The binder covered a patch of an ABM domain-containing protein from Bacteroidales where a helix lies beside strands and loops, presenting a mix of nonpolar and charged side chains. The binder was a nanobody, and its residues are numbered sequentially along the chain rather than by an antibody scheme.

Target sequence: MIRLNVFVRVNETNREKAIEAAKELTACSLKEEGCIAYDTFESSTRRDVFMICETWQNAEVLAAHEKTAHFAQYVGIIQELAEMKLEKFEF

Starting nanobody: QVQLVESGGALVQPGGSLRLSCAASGFTFYFSKLRWYRQAPGKEREWVAGINLLTGTTKYEDSVKGRFTISRDDARNTVYLQMNSLKPEDTAVYYCAKPELDDFGEIYDYWGQGTQVTVSS

Co-folded model of the target and the binder:
Amino acid sequence: MIRLNVFVRVNETNREKAIEAAKELTACSLKEEGCIAYDTFESSTRRDVFMICETWQNAEVLAAHEKTAHFAQYVGIIQELAEMKLEKFEF
Amino acid sequence: QVQLVESGGALVQPGGSLRLSCAASGFTFYFSKLRWYRQAPGKEREWVAGINLLTGTTKYEDSVKGRFTISRDDARNTVYLQMNSLKPEDTAVYYCAKPELDDFGEIYDYWGQGTQVTVSS
Repeated sequence: MIRLNVFVRVNETNREKAIEAAKELTACSLKEEGCIAYDTFESSTRRDVFMICETWQNAEVLAAHEKTAHFAQYVGIIQELAEMKLEKFEF
Repeated sequence: QVQLVESGGALVQPGGSLRLSCAASGFTFYFSKLRWYRQAPGKEREWVAGINLLTGTTKYEDSVKGRFTISRDDARNTVYLQMNSLKPEDTAVYYCAKPELDDFGEIYDYWGQGTQVTVSS
């Protein structure tokens, strides 16, 4: 299985739009085959940080996720508004 | 590890053209943002242009709009800066940069070594 931790740093002006995009991305991603877990978490101590945590069955379903229309749409919005860091783990 | 290598800087006459390259490695290219900066002698480094590789969106500093164009070659993990109608005030070291978050959520940039562009008659 593959675990992704996606950290997002966003200023106050863009925060609400970035989180809304992450919510939409979460809702769509949960419907994909091979999506085991997907959610967005706000930092309780840093208003300018949130995290998207994802678990995928294997590399093939993760690759399919990265090609979806909702990935391009909502990840594209977050990248325009914020900076992202991805941590990837295989287990 | 992230690596950015600029090339293509040269001496050109005013009105001339150059194409700079930024060869990138050590990260997922299509999922990234890349930016061009320049630093003229005695001046602070300034932003010139940027591209979001996921969306294809490009942005340009006002003084270069219509003269400079970013393009890309995904097969080579390379971003280009096409510079047309060059002026003496475009003389600078040009840097490719990639914004990144560190483990503490602070924003910093990876930088290339730079390539010298000189525009003189």

All structures and all shifts in binding were computed, and none was checked by experiment. Each variant was built on and compared with the template, meaning the best design so far, and its changes were kept only if it improved on that design.

With L101D in CDR3, predicted affinity was far lower. The binder's Leu101 had rested against target Phe7, Val8, Arg9, Glu83, Met84 and Lys85, and the aspartate version could not be placed reliably. Putting a carboxylate among these tightly grouped strand residues, next to Glu83, probably sacrificed nonpolar packing and added repulsion.

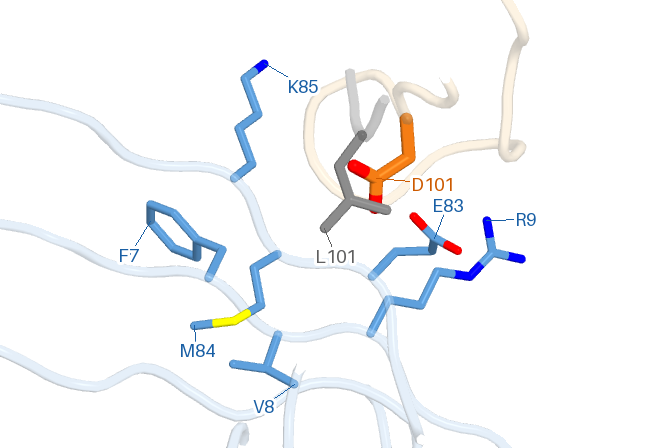
L101D is shown with the old side chain in gray, the new one in orange, and target Phe7, Val8, Arg9, Glu83, Met84 and Lys85 in blue. Each close-up shows one of several predicted models, with close polar atoms joined by dashes; the description keeps to bonds found in a majority of the models.

The interface with F31Y, in CDR1, was predicted to be about as good as the template's. Tyrosine kept the contact with target Phe71 and the backbone hydrogen bond to Gln79 but lost Val75. The binder's Tyr30 also lost its hydrogen bond to target Glu66, and neither loss seemed to matter much.

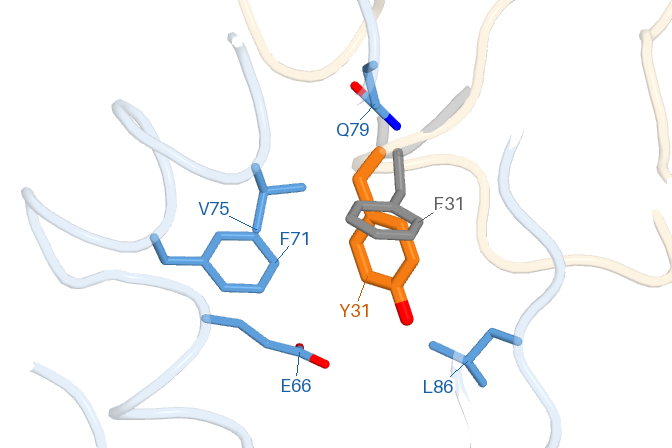
F31Y is shown with target Glu66, Phe71, Val75, Gln79 and Leu86.

The binder carrying P99H and I107E was a weaker predicted hit than the template. Both original CDR3 residues had packed against target Glu83, and Ile107 also against Arg9. No dependable complex emerged. Histidine may have crowded the site, or the new glutamate may have repelled Glu83, but the two effects could not be separated.

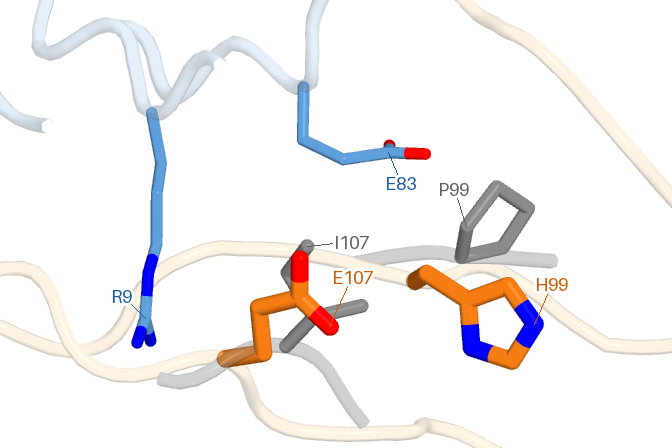
P99H and I107E are shown with target Arg9 and Glu83.

Once F31R and D102G were in the sequence, expected affinity fell. The binder's Phe31 had lain against target Phe71 and Val75, whereas Asp102 in CDR3 only grazed Lys85. The new arrangement was uncertain, so a charge beside the nonpolar helix face and a floppier CDR3 both remained possible causes.

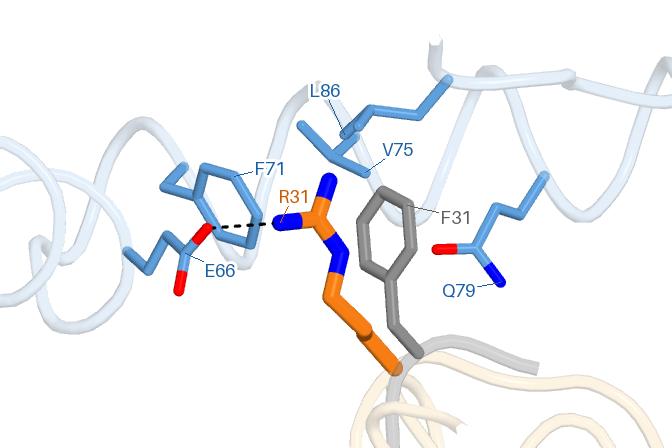
F31R is shown with target Glu66, Phe71, Val75, Gln79 and Leu86.

For F31T, the modelled interface was roughly level with the template's. Threonine still touched target Phe71 and made the backbone bond to Gln79, although it lost Val75, and the binder's Ile107 came away from target Arg9. Position 31 apparently did not need an aromatic ring, perhaps because the main chain supplied part of its grip.

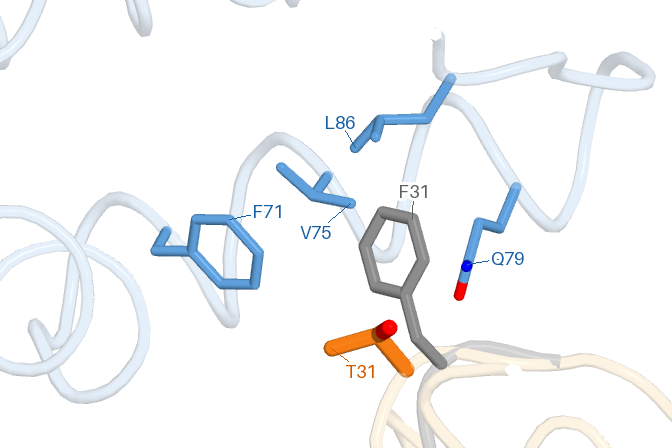
F31T is shown with target Phe71, Val75, Gln79 and Leu86.

Combining K59V and D102S gave a weaker predicted binder. Lys59 in CDR2 had formed a salt bridge with target Glu80, which valine cannot do, while the binder's Asp102 had hardly touched the target. The bridge was the more obvious suspect, but there was no trustworthy structure and neither change was tried alone.

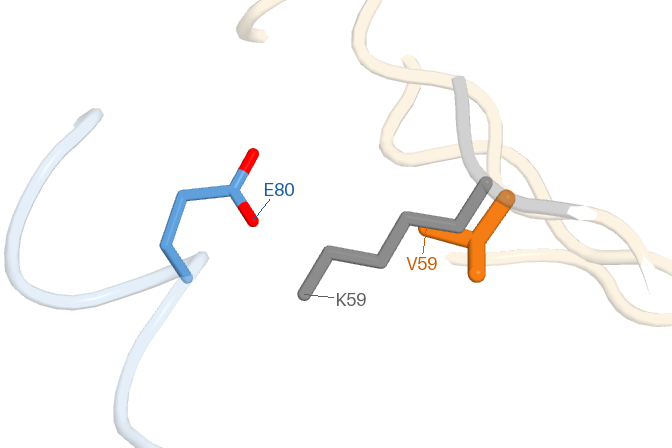
K59V is shown with target Glu80.

With G105D and E106K in CDR3, computed affinity dropped. The backbone of Gly105 had hydrogen-bonded to target Arg9, and Glu106 had formed salt bridges with target Arg9 and Arg46. The variant found no convincing position on the target. A lysine facing two arginines would plausibly be repelled, although the aspartate could have contributed too.

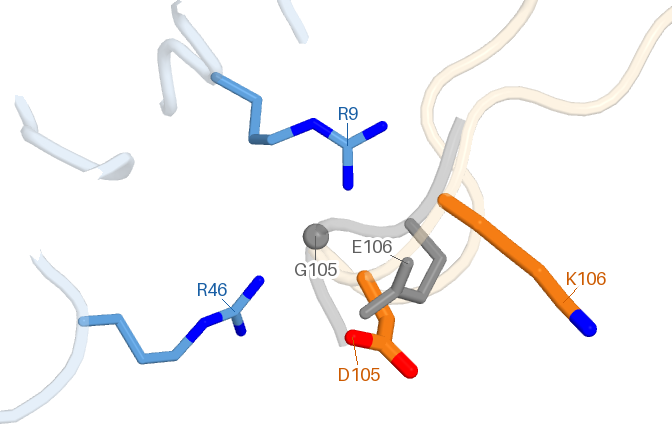
G105D and E106K are shown with target Arg9 and Arg46.

The interface with S32L and G105D was predicted to be far worse than the template's. Ser32 in CDR1 had only brushed target Gln79, and Gly105 had supplied its backbone bond to target Arg9. The new contacts could not be established. Both variants containing G105D had fared badly, which cast suspicion on the aspartate, but the larger leucine might also have distorted CDR1.

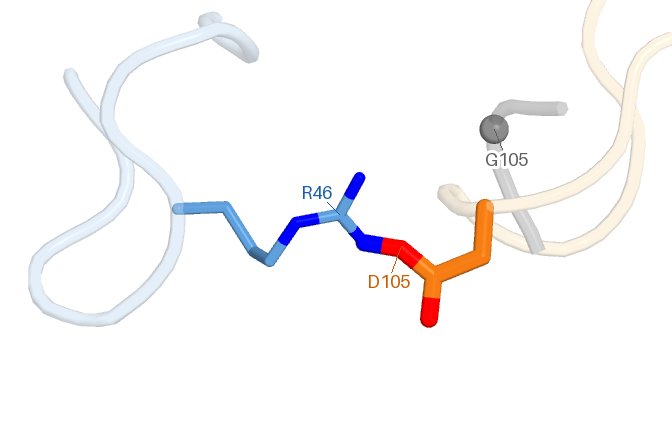
G105D is shown with target Arg46.

The I107P binder came out as a comparable predicted hit. Proline at this CDR3 position kept the packing against target Arg9 and gave up Glu83. Meanwhile the binder's Leu101 lost target Val8 and gained a backbone hydrogen bond to Lys85, suggesting a small loop adjustment in which gains and losses cancelled.

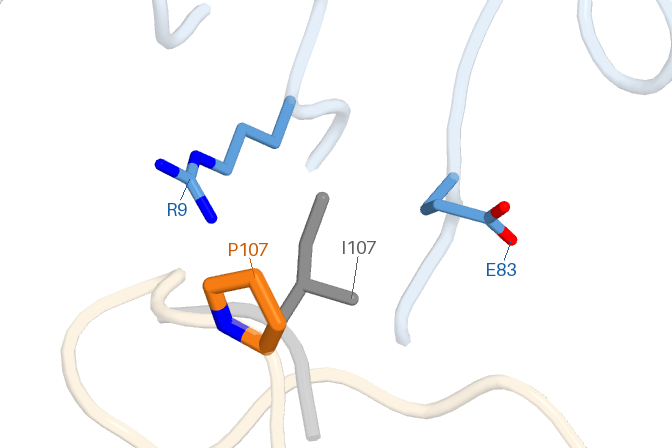
I107P is shown with target Arg9 and Glu83.

With E106G alone, predicted affinity went down. Glycine removed the side chain that had paired with target Arg9 and Arg46, and no reliable binding geometry was found. Either the missing polar side chain or the extra freedom that glycine gives a loop could have been responsible.

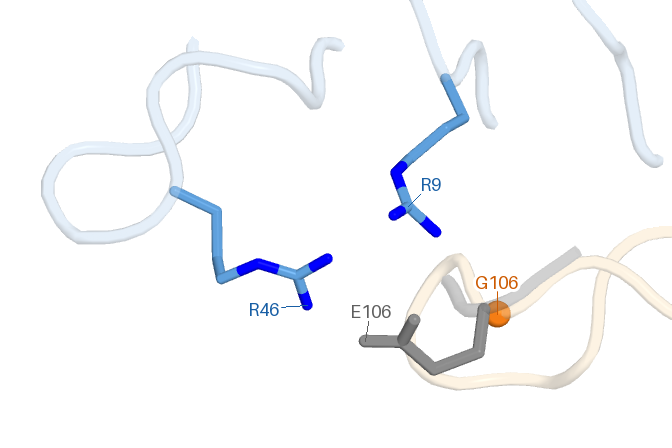
E106G is shown with target Arg9 and Arg46.

For F31T with F104R, the computed interface was about equal to the template's. Thr31 again kept target Phe71 and Gln79 without Val75, and Arg104 made the same backbone bond to target Arg46 as phenylalanine had, so that side chain seemed to matter little. Elsewhere, binder Leu54 picked up target Ala72 and binder Glu100 picked up Lys85, while Ile107 lost target Arg9.

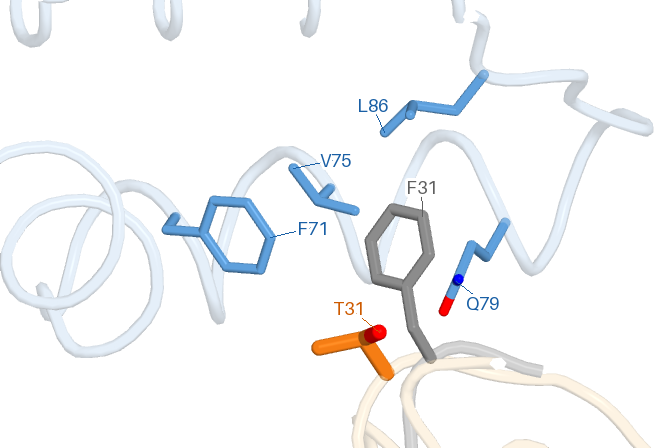
F31T is shown with target Phe71, Val75, Gln79 and Leu86.

The binder with K33T and F104Q was predicted to be a weaker hit. Lys33 in CDR1 had hydrogen-bonded to the backbone of target Gln79 and Ala82, packed against Gln79 and formed a salt bridge with Glu83. Phe104 had bonded to target Arg46 only through its main chain. Although the new complex was unresolved, threonine's short reach and lack of charge seemed the likelier cause.

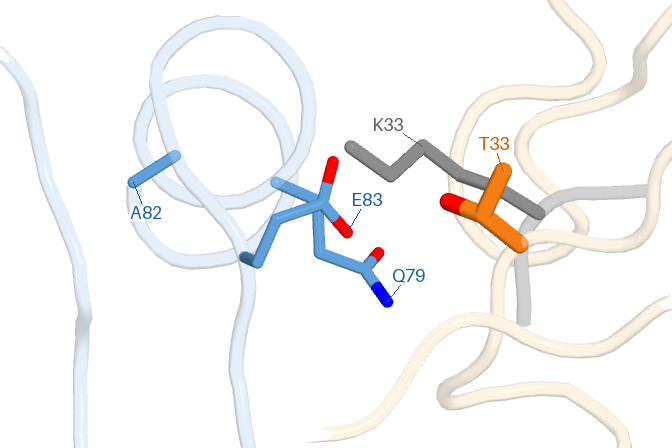
K33T is shown with target Gln79, Ala82 and Glu83.

Once R35H and D103Y were introduced, expected affinity was essentially unchanged. In CDR1, His35 made no lasting contact where arginine had paired with target Glu83. In CDR3, Asp103 had bridged to target Lys85 while sitting near the like-charged Glu87, and tyrosine packed against both. Binder Glu100 gained a salt bridge to Lys85, and Leu101 lost target Val8. The new contacts and relief of repulsion may have offset the losses.

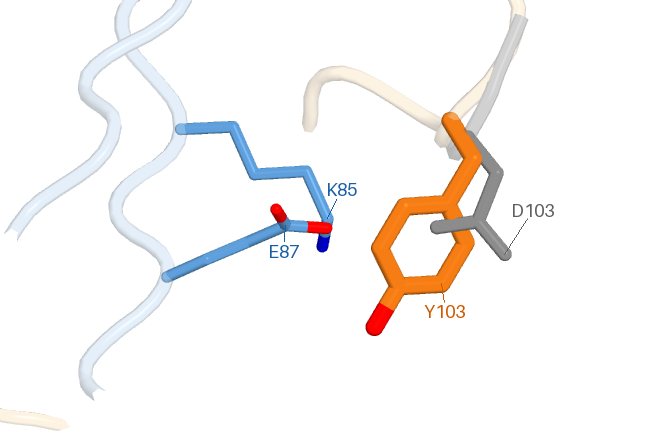
D103Y is shown with target Lys85 and Glu87.

The interface with E100Y and E106Q was predicted to match the template's. Binder Glu100 had only skimmed target Lys85, and tyrosine found no steady partner. Gln106 lost both arginine salt bridges and scarcely reached target Arg9, while binder Thr57 lost target Glu80. The contacts did not explain why this cost so little, but a negative charge at 106 was evidently dispensable in this pairing.

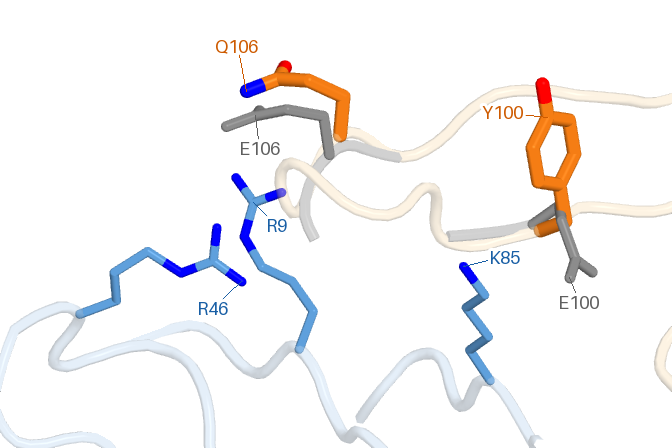
E100Y and E106Q are shown with target Arg9, Arg46 and Lys85.

K33F produced a far weaker predicted binder, with no credible placement on the target. A phenyl ring can neither donate hydrogen bonds to the backbone of target Gln79 and Ala82 nor balance the charge of Glu83. Together with the earlier threonine variant, this suggested that the site wanted lysine's long, flexible chain and charged tip.

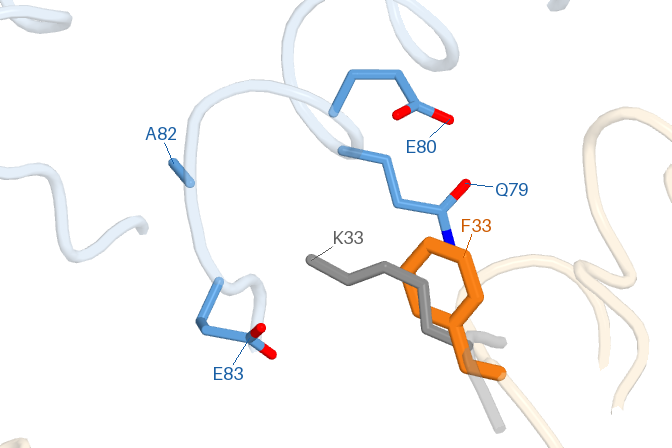
K33F is shown with target Gln79, Glu80, Ala82 and Glu83.

With R35I, computed affinity was lower. Isoleucine could not replace the salt bridge to target Glu83, and the bound arrangement was unclear. The histidine variant had lost the same bridge without penalty, so either its accompanying D103Y compensated or a branched, nonpolar residue suited position 35 less well.

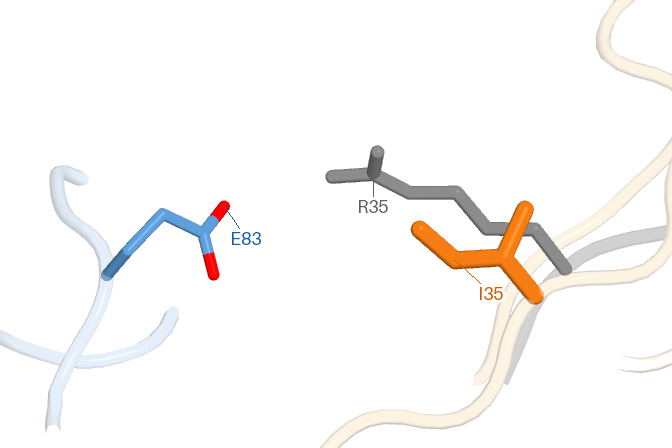
R35I is shown with target Glu83.

For G105L, the predicted interface was better than the template's, and this variant became the new template. Leucine kept glycine's backbone bond to target Arg9, added one to Arg46 and packed against Phe7 and Val49. Binder Asp103 was no longer close to target Glu87, while Tyr30 lost target Glu66 and Leu101 lost target Val8. Leucine probably covered a nonpolar strand patch that glycine had left open, a setting that would also suit aspartate poorly.

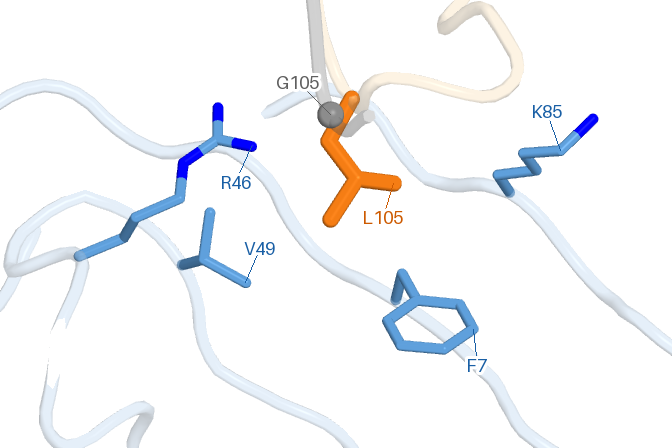
G105L is shown with target Phe7, Arg46, Val49 and Lys85.

Adding F31L gave a predicted hit comparable to the G105L template, so it was not kept. Like tyrosine and threonine before it, leucine held on to target Phe71 and the backbone bond to Gln79 while losing Val75. The position seemed to accept uncharged side chains of quite different shapes.

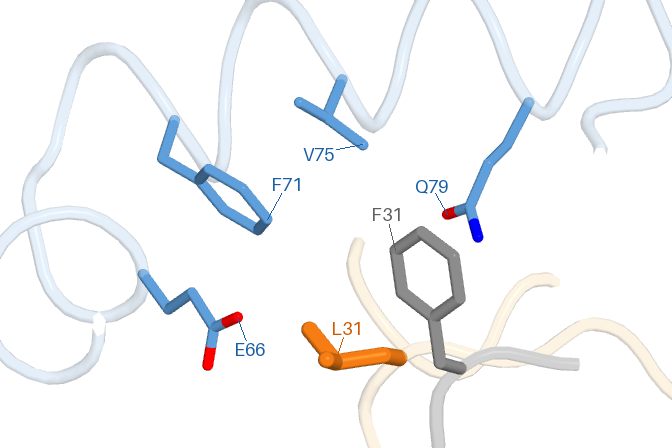
F31L is shown with target Glu66, Phe71, Val75 and Gln79.

Once L54F and T57S were in CDR2, predicted affinity was far higher, and both were kept. In the template, Leu54 had touched target Val75 and Gln79, whereas phenylalanine lay across Phe71, Ala72, Val75 and Gly76. Ser57 only just reached target Glu80, against which threonine had packed. Binder Phe31 shifted its packing from target Phe71 to Gln79, and binder Asn52 gained a hydrogen bond to Gln79. Alanine and glycine leave room on a helix face for a flat ring, which made Phe54 a plausible source of the gain, though neither change was tested alone.

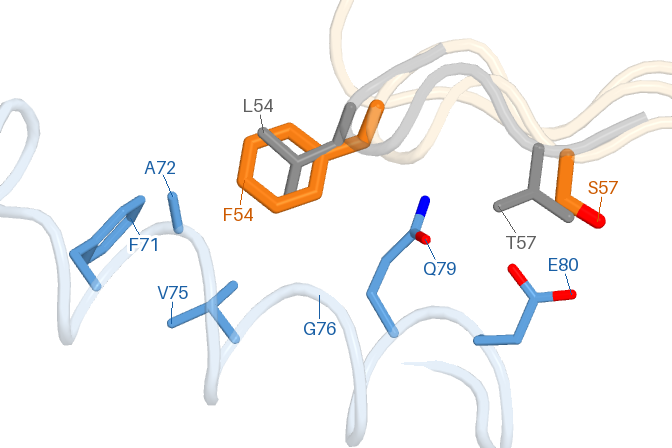
L54F and T57S are shown with target Phe71, Ala72, Val75, Gly76, Gln79 and Glu80.

The best design overall carried L54F, T57S and G105L. Its interface was modelled with confidence, and it was predicted to bind far better than the starting nanobody.

Final nanobody: QVQLVESGGALVQPGGSLRLSCAASGFTFYFSKLRWYRQAPGKEREWVAGINLFTGSTKYEDSVKGRFTISRDDARNTVYLQMNSLKPEDTAVYYCAKPELDDFLEIYDYWGQGTQVTVSS

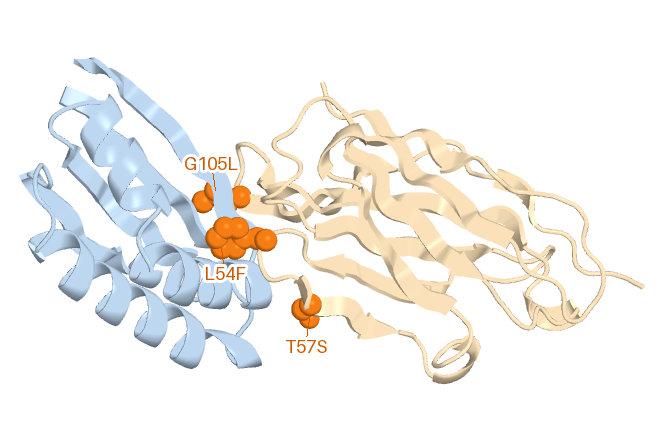
The whole final complex is shown with the target in pale blue, the binder in pale orange, and the side chains changed by L54F, T57S and G105L as orange spheres.

Against this target, the predictions favored nonpolar packing on both the helix and the strands, with polar anchors between them. On the binder, that meant phenylalanine at 54, alongside Ser57, over the target helix from Phe71 to Gly76. It also meant leucine at 105 against target Phe7 and Val49, and leucine at 101 against target Arg9 and Glu83 to Lys85. The clearest polar anchor was binder Lys33, which engaged target Gln79, Ala82 and Glu83. With less certainty, the predictions favored keeping binder Lys59 opposite target Glu80, and glutamate or possibly glutamine at 106 near target Arg9 and Arg46.

Binder position 31 accepted several uncharged residues without gain, and 107 accepted proline. The changes most clearly disfavored were an acid at 101 and an aromatic ring at 33, followed by glycine at 106 and isoleucine at 35. Aspartate at 105, lysine at 106, glutamate at 107 and arginine at 31 also looked worth avoiding, although each was seen only together with another change.